A tryptophan sits on a helix of our target, with aliphatic side chains around it and a beta strand close by. The target is a VapC family toxin of a type II toxin-antitoxin system, from Gemmatimonas sp.

Its sequence, which may be just one domain of the protein: MAPGSLHESQAHEQVWTVTRVVIDTGPLVALLNRRDRQHAWVREVLDAVEPPIFTCEAVVSEACFRLGRLDGGPDAALQLIASDVLKIDFRMLPETAAVEGLMRKFANVPMSLADACLVRMTELDA

The starting design, a 75-residue minibinder: QLIIIFFFGGIIIITDDPDLIKKIVEILIKYMEDEEDKELLKKALEDGSPEAIVEALKKIYEKNYPNEFPPESFQ

Modelled complex:
Amino acid sequence: MAPGSLHESQAHEQVWTVTRVVIDTGPLVALLNRRDRQHAWVREVLDAVEPPIFTCEAVVSEACFRLGRLDGGPDAALQLIASDVLKIDFRMLPETAAVEGLMRKFANVPMSLADACLVRMTELDA
Amino acid sequence: QLIIIFFFGGIIIITDDPDLIKKIVEILIKYMEDEEDKELLKKALEDGSPEAIVEALKKIYEKNYPNEFPPESFQ
Repeated sequence: MAPGSLHESQAHEQVWTVTRVVIDTGPLVALLNRRDRQHAWVREVLDAVEPPIFTCEAVVSEACFRLGRLDGGPDAALQLIASDVLKIDFRMLPETAAVEGLMRKFANVPMSLADACLVRMTELDA
Repeated sequence: QLIIIFFFGGIIIITDDPDLIKKIVEILIKYMEDEEDKELLKKALEDGSPEAIVEALKKIYEKNYPNEFPPESFQ
């Protein structure tokens, strides 16, 4: 609740903030691999935001594959989901046509399935 | 009410929280190597307006990621 006026609600105006964080494969891998060159800045950015952080299954699949070289790497990615730190709020089935369209539109700048799903997630947020 | 979209190394932050925006820009300045980019962000923080920050971020993104998907593809 924000101190102030009641022009929108009750006795005083509340300051509302909106924050949504969406993460791609690279920074997800960097977060979970302390030896990654990008680990320090990714950790600082994500420490500045409140969970949950959002993504799609295509990103998680790519991250688990890349983390397979680390003992417990894929397990750590899944634990982020199990603890609600990382949430999957994208369903591909109803979005398949839109995702296909994105991949075709940018065919000369190749877009992975994970990229296209993330772009579609931000379109749905707008 | 202004929502600033940060596309930074594969992390997308959509927020209107002025304290978070300032903190994220400070983190970017800390980890950037390009002195020109750092100066753009520092000047945007001194200005303090969300528009100045967005403009600085767009210039830095276009300079450093010419073959990445442009921010408008998320709009």

All structures and outcomes here came from a model's prediction and scoring of the interface, and none was confirmed by experiment.

At the start, the binder's second strand paired with the target through backbone hydrogen bonds running from target V18 to D24. The binder's first helix lay against the target helix bearing that tryptophan, W41, and two phenylalanines near the binder's C-terminus reached a separate patch. Each round mutated the best design so far and was compared with it.

Round one combined L20→W and I27→R, and the variant was predicted to bind far worse. Both sit on the binder's first helix. The leucine had touched target T19, A48 and V49, whereas tryptophan reached only V49. Arginine formed a salt bridge to target E44 but gave up the isoleucine's contact with V45, so the charge pair apparently could not make up for the lost packing.

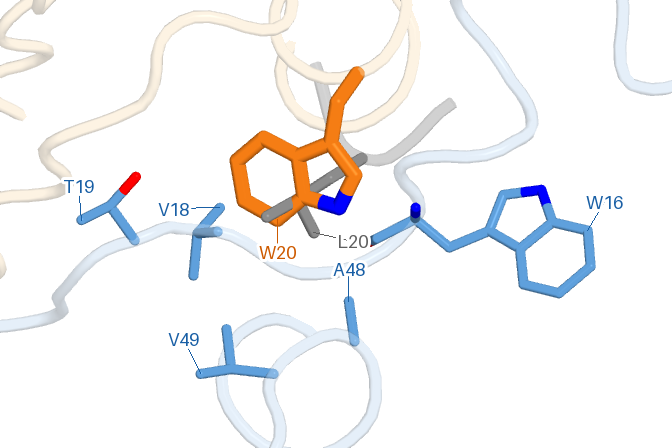
L20→W beside target T19, A48 and V49, with the old side chain gray, the new one orange and the target's residues blue. Only one of the repeated predictions is pictured each time, with dashes for its possible hydrogen bonds; the discussion ignores those that don't recur across predictions.

In round two, F8→W, T15→V and K30→E had a strongly negative predicted effect. The larger ring on the binder's first strand only grazed target W41, where phenylalanine had packed. Valine, shaped like threonine but without its hydroxyl, lost the hydrogen bonds to target T19 and the V18 backbone. Glutamate replaced a salt bridge to target E44 with a like charge. Any of these could have contributed.

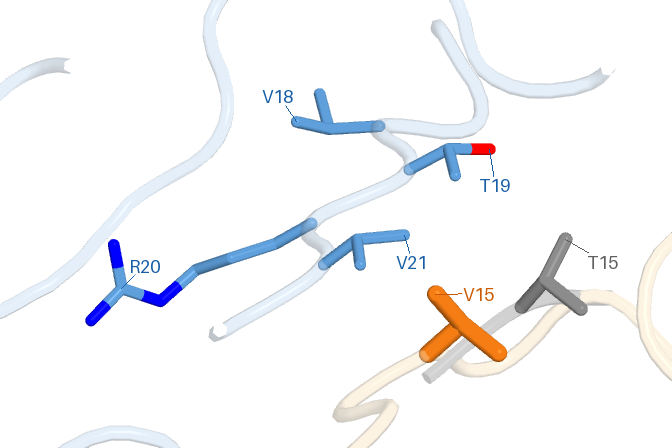
T15→V with target V18, T19, R20 and V21.

Round three, L20→M with I27→Y, gave a poorer predicted binder. Methionine kept only target V49 of the leucine's three partners. Tyrosine held target E44 and V45 and added A48, but binder I11 lost touch with target V42 and V45, perhaps because the new side chains unsettled the neighboring strand.

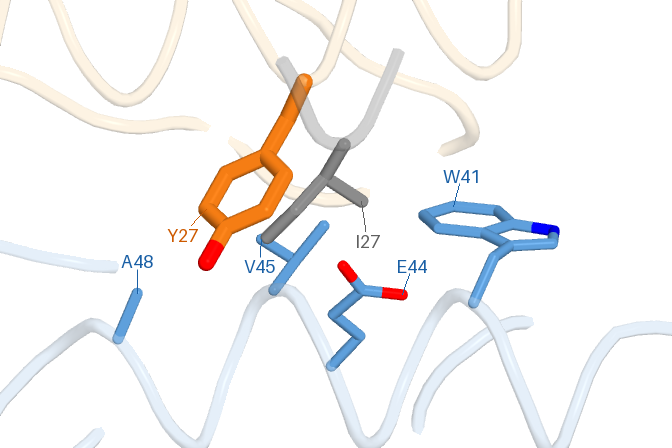
I27→Y with target W41, E44, V45 and A48.

Round four's I11→Q and F69→M were inferior by the score. From the second strand, I11 had filled a hydrophobic pocket of target P27, W41, V42, V45 and L46. Polar glutamine left the last three for G26 and Q38, and the strand pairing slipped by two residues. Methionine kept the old contacts with target M111 and D115, which makes the glutamine the likelier cause.

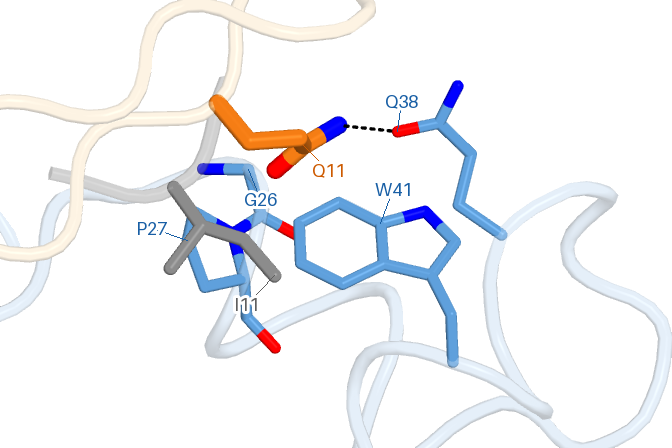
I11→Q with target G26, P27, Q38 and W41, the old binder laid onto the new pose.

T15→H and I24→T, in round five, were predicted to be very damaging. Histidine left target V18 and T19 for R20, and the backbone bond between binder G10 and target D24 vanished at the strand's other end. Threonine at binder position 24 still touched target V45, so the disturbance probably began at position 15.

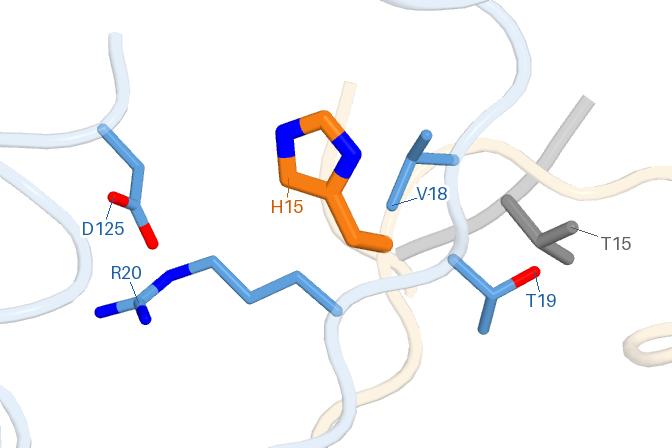
T15→H with target V18, T19, R20 and D125.

Round six brought L20→N and F74→S, with essentially no change in the score. Asparagine hydrogen-bonded to target T19 and still touched V49, while serine abandoned the phenylalanine's contacts with target V119 and T122. Either those contacts mattered little or the new bond offset them. The starting design stayed in place.

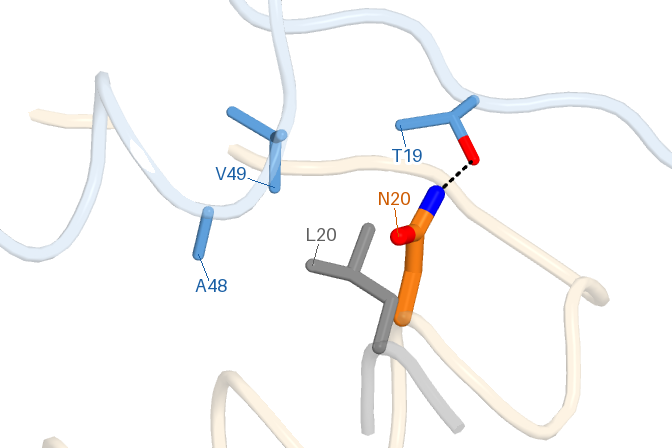
L20→N with target T19, A48 and V49.

With I11→F and D16→V, round seven was predicted to bind worse. Phenylalanine kept all five pocket contacts and added target V21 and I23. In the loop after the binder's second strand, however, valine lost the aspartate's packing on target T17 and V18 and both hydrogen bonds to V18. Binder T15 lost its bond to that backbone too, suggesting that this end of the pairing had frayed.

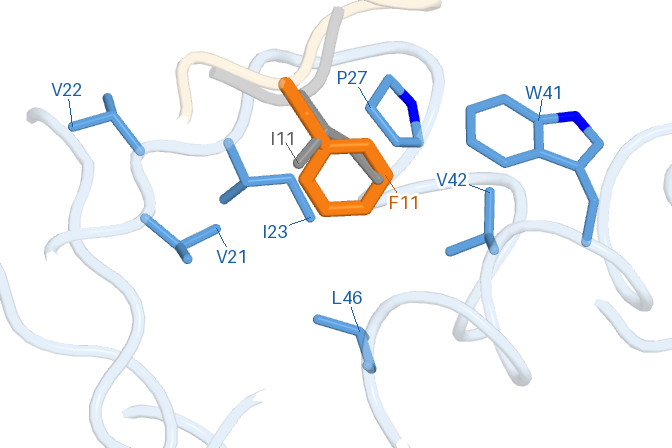
I11→F with target V21, I23, P27, W41, V42 and L46.

In round eight, L20→F and Y31→F were predicted to be tolerated, though without a gain. The ring at binder position 20 kept all three of the leucine's partners. At position 31, on the same helix, phenylalanine still lay against target A40, W41 and E44, losing only the hydrogen bond to E44. The tyrosine's hydroxyl therefore looked dispensable.

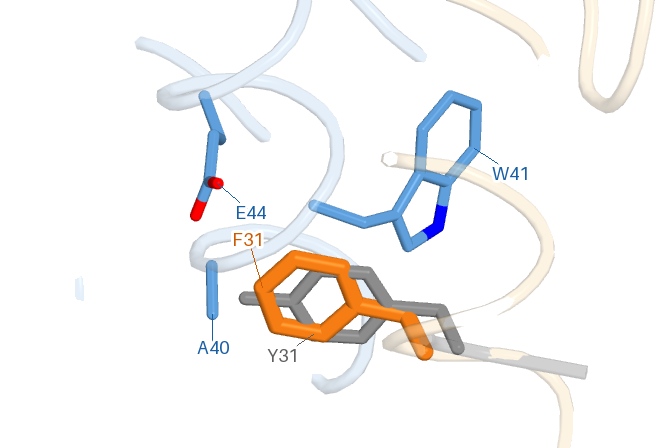
Y31→F with target A40, W41 and E44.

Round nine's G10→V, T15→S and Y31→E made a far poorer predicted binder. The model could not place it reliably, so there were no new contacts to read. Valine may have strained the glycine turn that bonded to target D24, serine lacked the threonine's methyl group beside target T19, and glutamate risked repelling target E44.

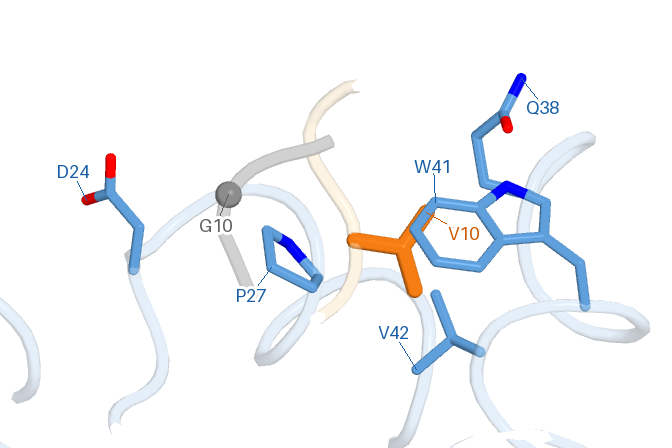
G10→V with target D24, P27, Q38, W41 and V42, the variant laid onto the earlier design's pose.

The predicted effect of D17→N, L20→F and K30→F in round ten was neutral. Asparagine, in the loop after the second strand, drifted from target T17, and phenylalanine again matched the contacts of L20. Binder position 30 lost steady contact with the target altogether, so its salt bridge to E44 did not seem essential.

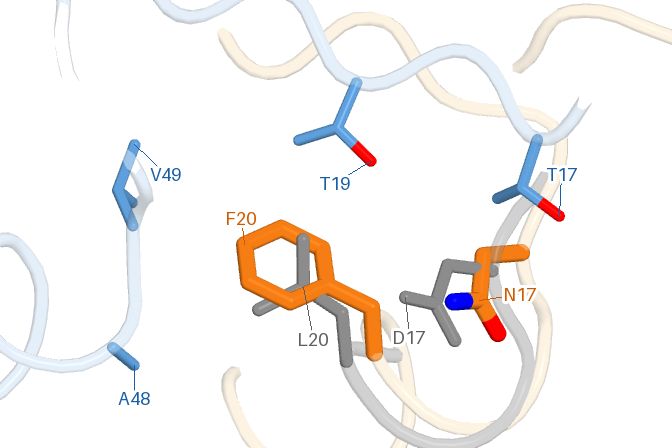
L20→F and D17→N with target T17, T19, A48 and V49.

Round eleven, with F8→I, G9→Y and Y31→L, was far inferior by the score. Isoleucine only brushed target W41, while the new tyrosine in the binder's turn packed against it. Leucine kept target W41 and E44 but lost A40 and the hydrogen bond. Losing a flexible glycine or the broad ring at position 31 could explain the drop.

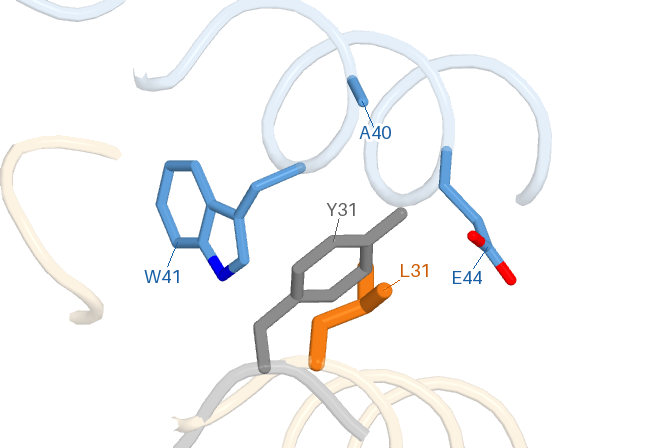
Y31→L with target A40, W41 and E44.

For round twelve, L20→Y and F74→W had a negative predicted effect. Tyrosine touched target T19 and V49 but not A48. Tryptophan kept target V119 and T122 and added a hydrogen bond to T122. These modest changes did not clearly explain the result.

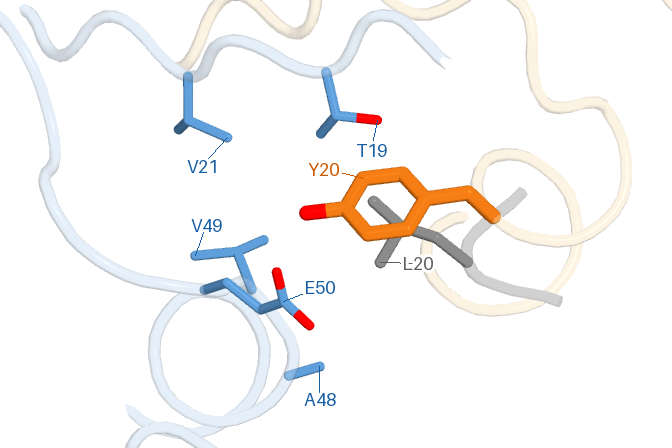
L20→Y with target T19, V21, A48, V49 and E50.

D16→I and Y31→Q, in round thirteen, were predicted to bind much worse. No trustworthy arrangement of the complex emerged. Isoleucine had no polar side-chain group to offer the backbone of target V18, and glutamine had no ring to lay against target W41, so two anchors may have weakened at once.

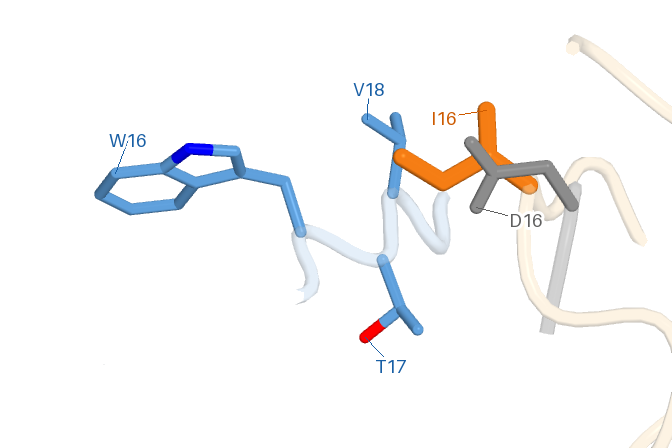
D16→I with target W16, T17 and V18, the variant laid onto the earlier design's pose.

Round fourteen combined F8→A, I11→L and D17→N, and scored about level. Alanine scarcely reached target W41, which suggested that the ring at binder position 8 was optional. Leucine remained in the hydrophobic pocket, trading target P27 and V42 for V21 and I23, and asparagine kept the contact with target T17.

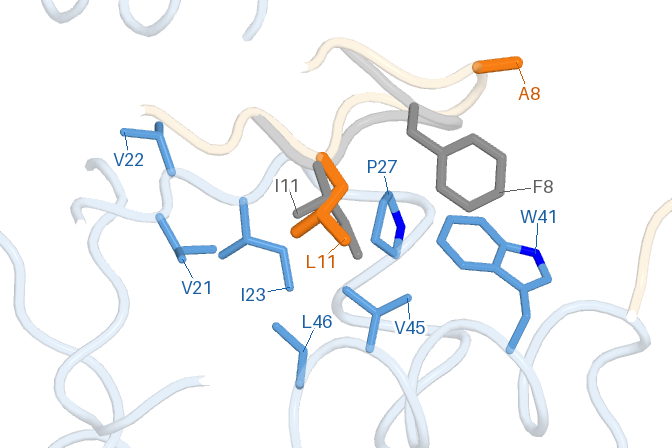
I11→L and F8→A with target V21, I23, P27, W41, V45 and L46.

In round fifteen, I13→A and D16→E were predicted to be damaging. Alanine, in the middle of the second strand, was too short to pack on target V21 as isoleucine had. Glutamate kept the aspartate's charge but none of its contacts, and binder T15 again lost its bond to target V18. Length seemed to matter at position 16.

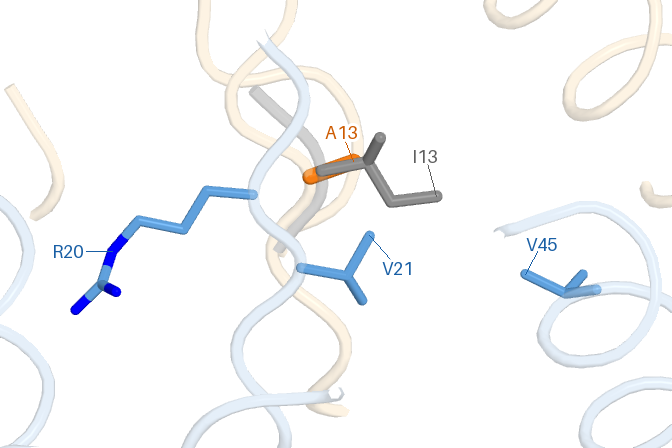
I13→A with target R20, V21 and V45.

Round sixteen's F8→I and D17→N left the score about where it was. The binder shifted, but the two positions still touched target W41 and T17, respectively. In hindsight, this pointed to G9→Y or Y31→L as the likelier trouble in round eleven.

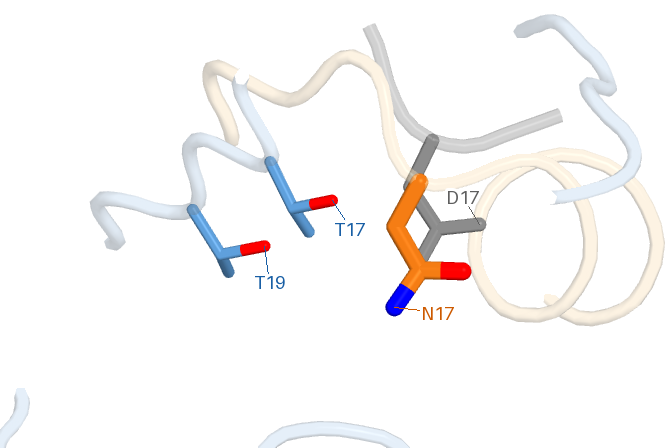
D17→N with target T17 and T19.

Round seventeen paired F7→N with D16→N and gave a better predicted binder. Position 7, on the binder's first strand, had no steady target contact before or after. Asparagine at 16 kept the hydrogen bonds to target V18 and added one to the backbone of target W16. It matches aspartate in length and can also donate hydrogen bonds, a plausible advantage, although the two mutations were not separated. Both were carried forward in the new best design so far.

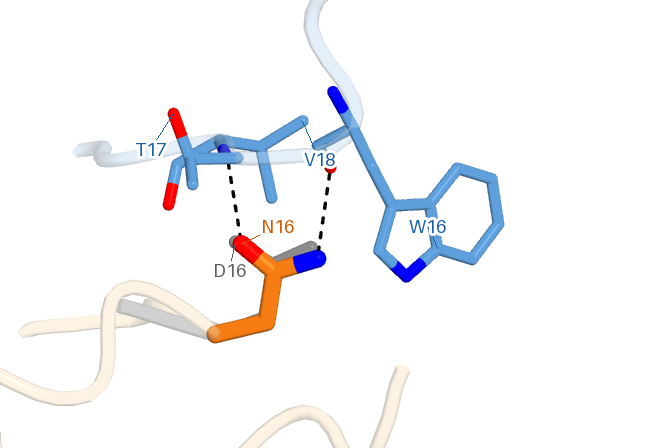
D16→N with target W16, T17 and V18.

On that background, round eighteen's I12→V, I14→M and L20→D were predicted to bind far worse. The two strand residues kept their backbone bonds to target V22 and R20, with valine touching target T122 and methionine R20 and D125. Aspartate hydrogen-bonded to target T19 but left A48 and V49, and the binder shifted. Since neutral asparagine had been tolerated there, a charge beside that nonpolar patch may have been the cost.

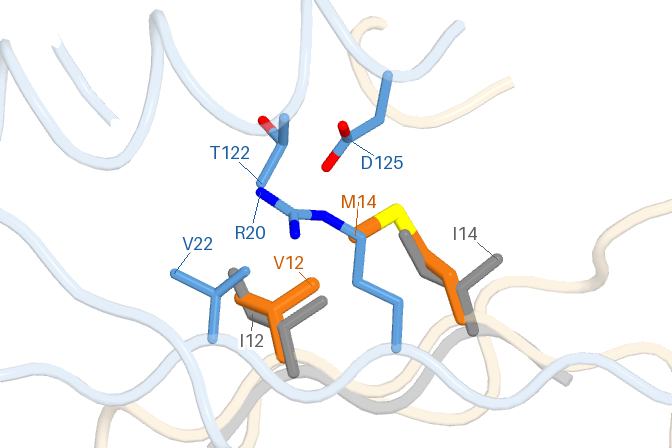
I14→M and I12→V with target R20, V22, T122 and D125.

Round nineteen introduced I4→H, I13→V and N67→D, and the variant was superior by the score. Binder position 4 stayed clear of the target, and the aspartate, in a loop, only skimmed target V109. Valine kept the packing on target V21 that alanine had lost. As the binder shifted, its I12, I14 and I24 gained contacts with target V22, R20 and V45, while its F8 left target W41. The strand may have seated better, but no single mutation could take the credit. All three were kept.

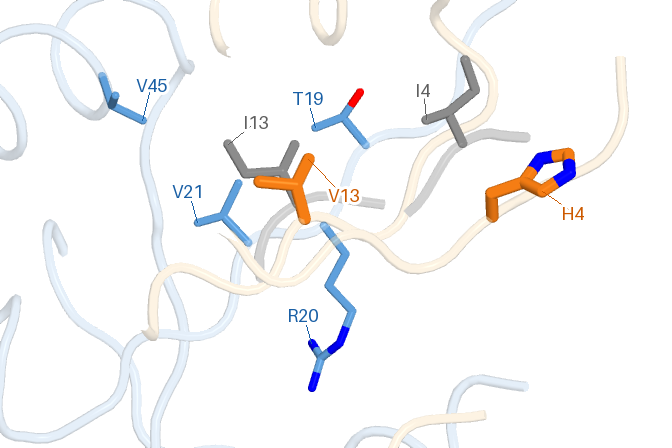
I13→V and I4→H with target T19, R20, V21 and V45.

That variant was the best overall. With I4→H, F7→N, I13→V, D16→N and N67→D, it was predicted to bind far better than the start, and its interface was modelled with confidence.

The final sequence: QLIHIFNFGGIIVITNDPDLIKKIVEILIKYMEDEEDKELLKKALEDGSPEAIVEALKKIYEKNYPDEFPPESFQ

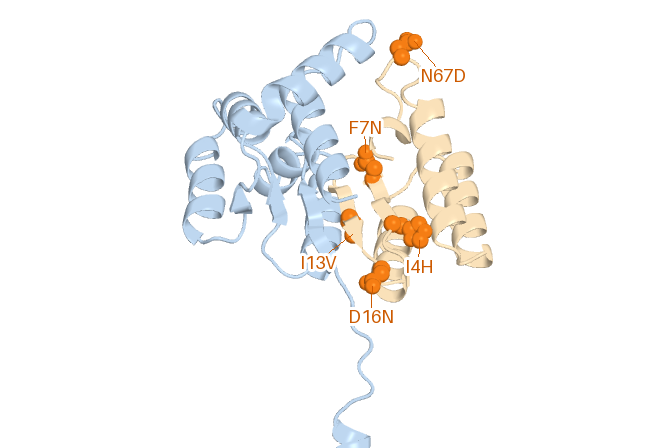
The whole final complex, with the target pale blue, the binder pale orange and the side chains that differ from the start as orange spheres.

So what does this target want? With the caution that mutations always came in groups, the predictions favor a binder strand paired in register from target V18 to D24, entered through glycine at binder position 10. They favor isoleucine or leucine at 11 for the pocket beside target W41, and valine or isoleucine at 13 over target V21. At the strand's end, they favor threonine at 15 and a short polar residue at 16, asparagine in the best design, to hydrogen-bond with the target's backbone.

On the binder's helix, the predictions favor an aromatic ring at 31 against target W41, isoleucines at 24 and 27 over target V45, and leucine or phenylalanine at 20, where asparagine was also tolerated. Binder F69 and F74 covered the patch around target V119 in the final model, though the ring at 74 seemed optional, and positions 8 and 17 accepted the changes in several neutral rounds. The predictions argue against a polar residue at 11, any of the replacements tried for T15, a hydrophobic or longer side chain at 16, and acidic residues at 20 or facing target E44.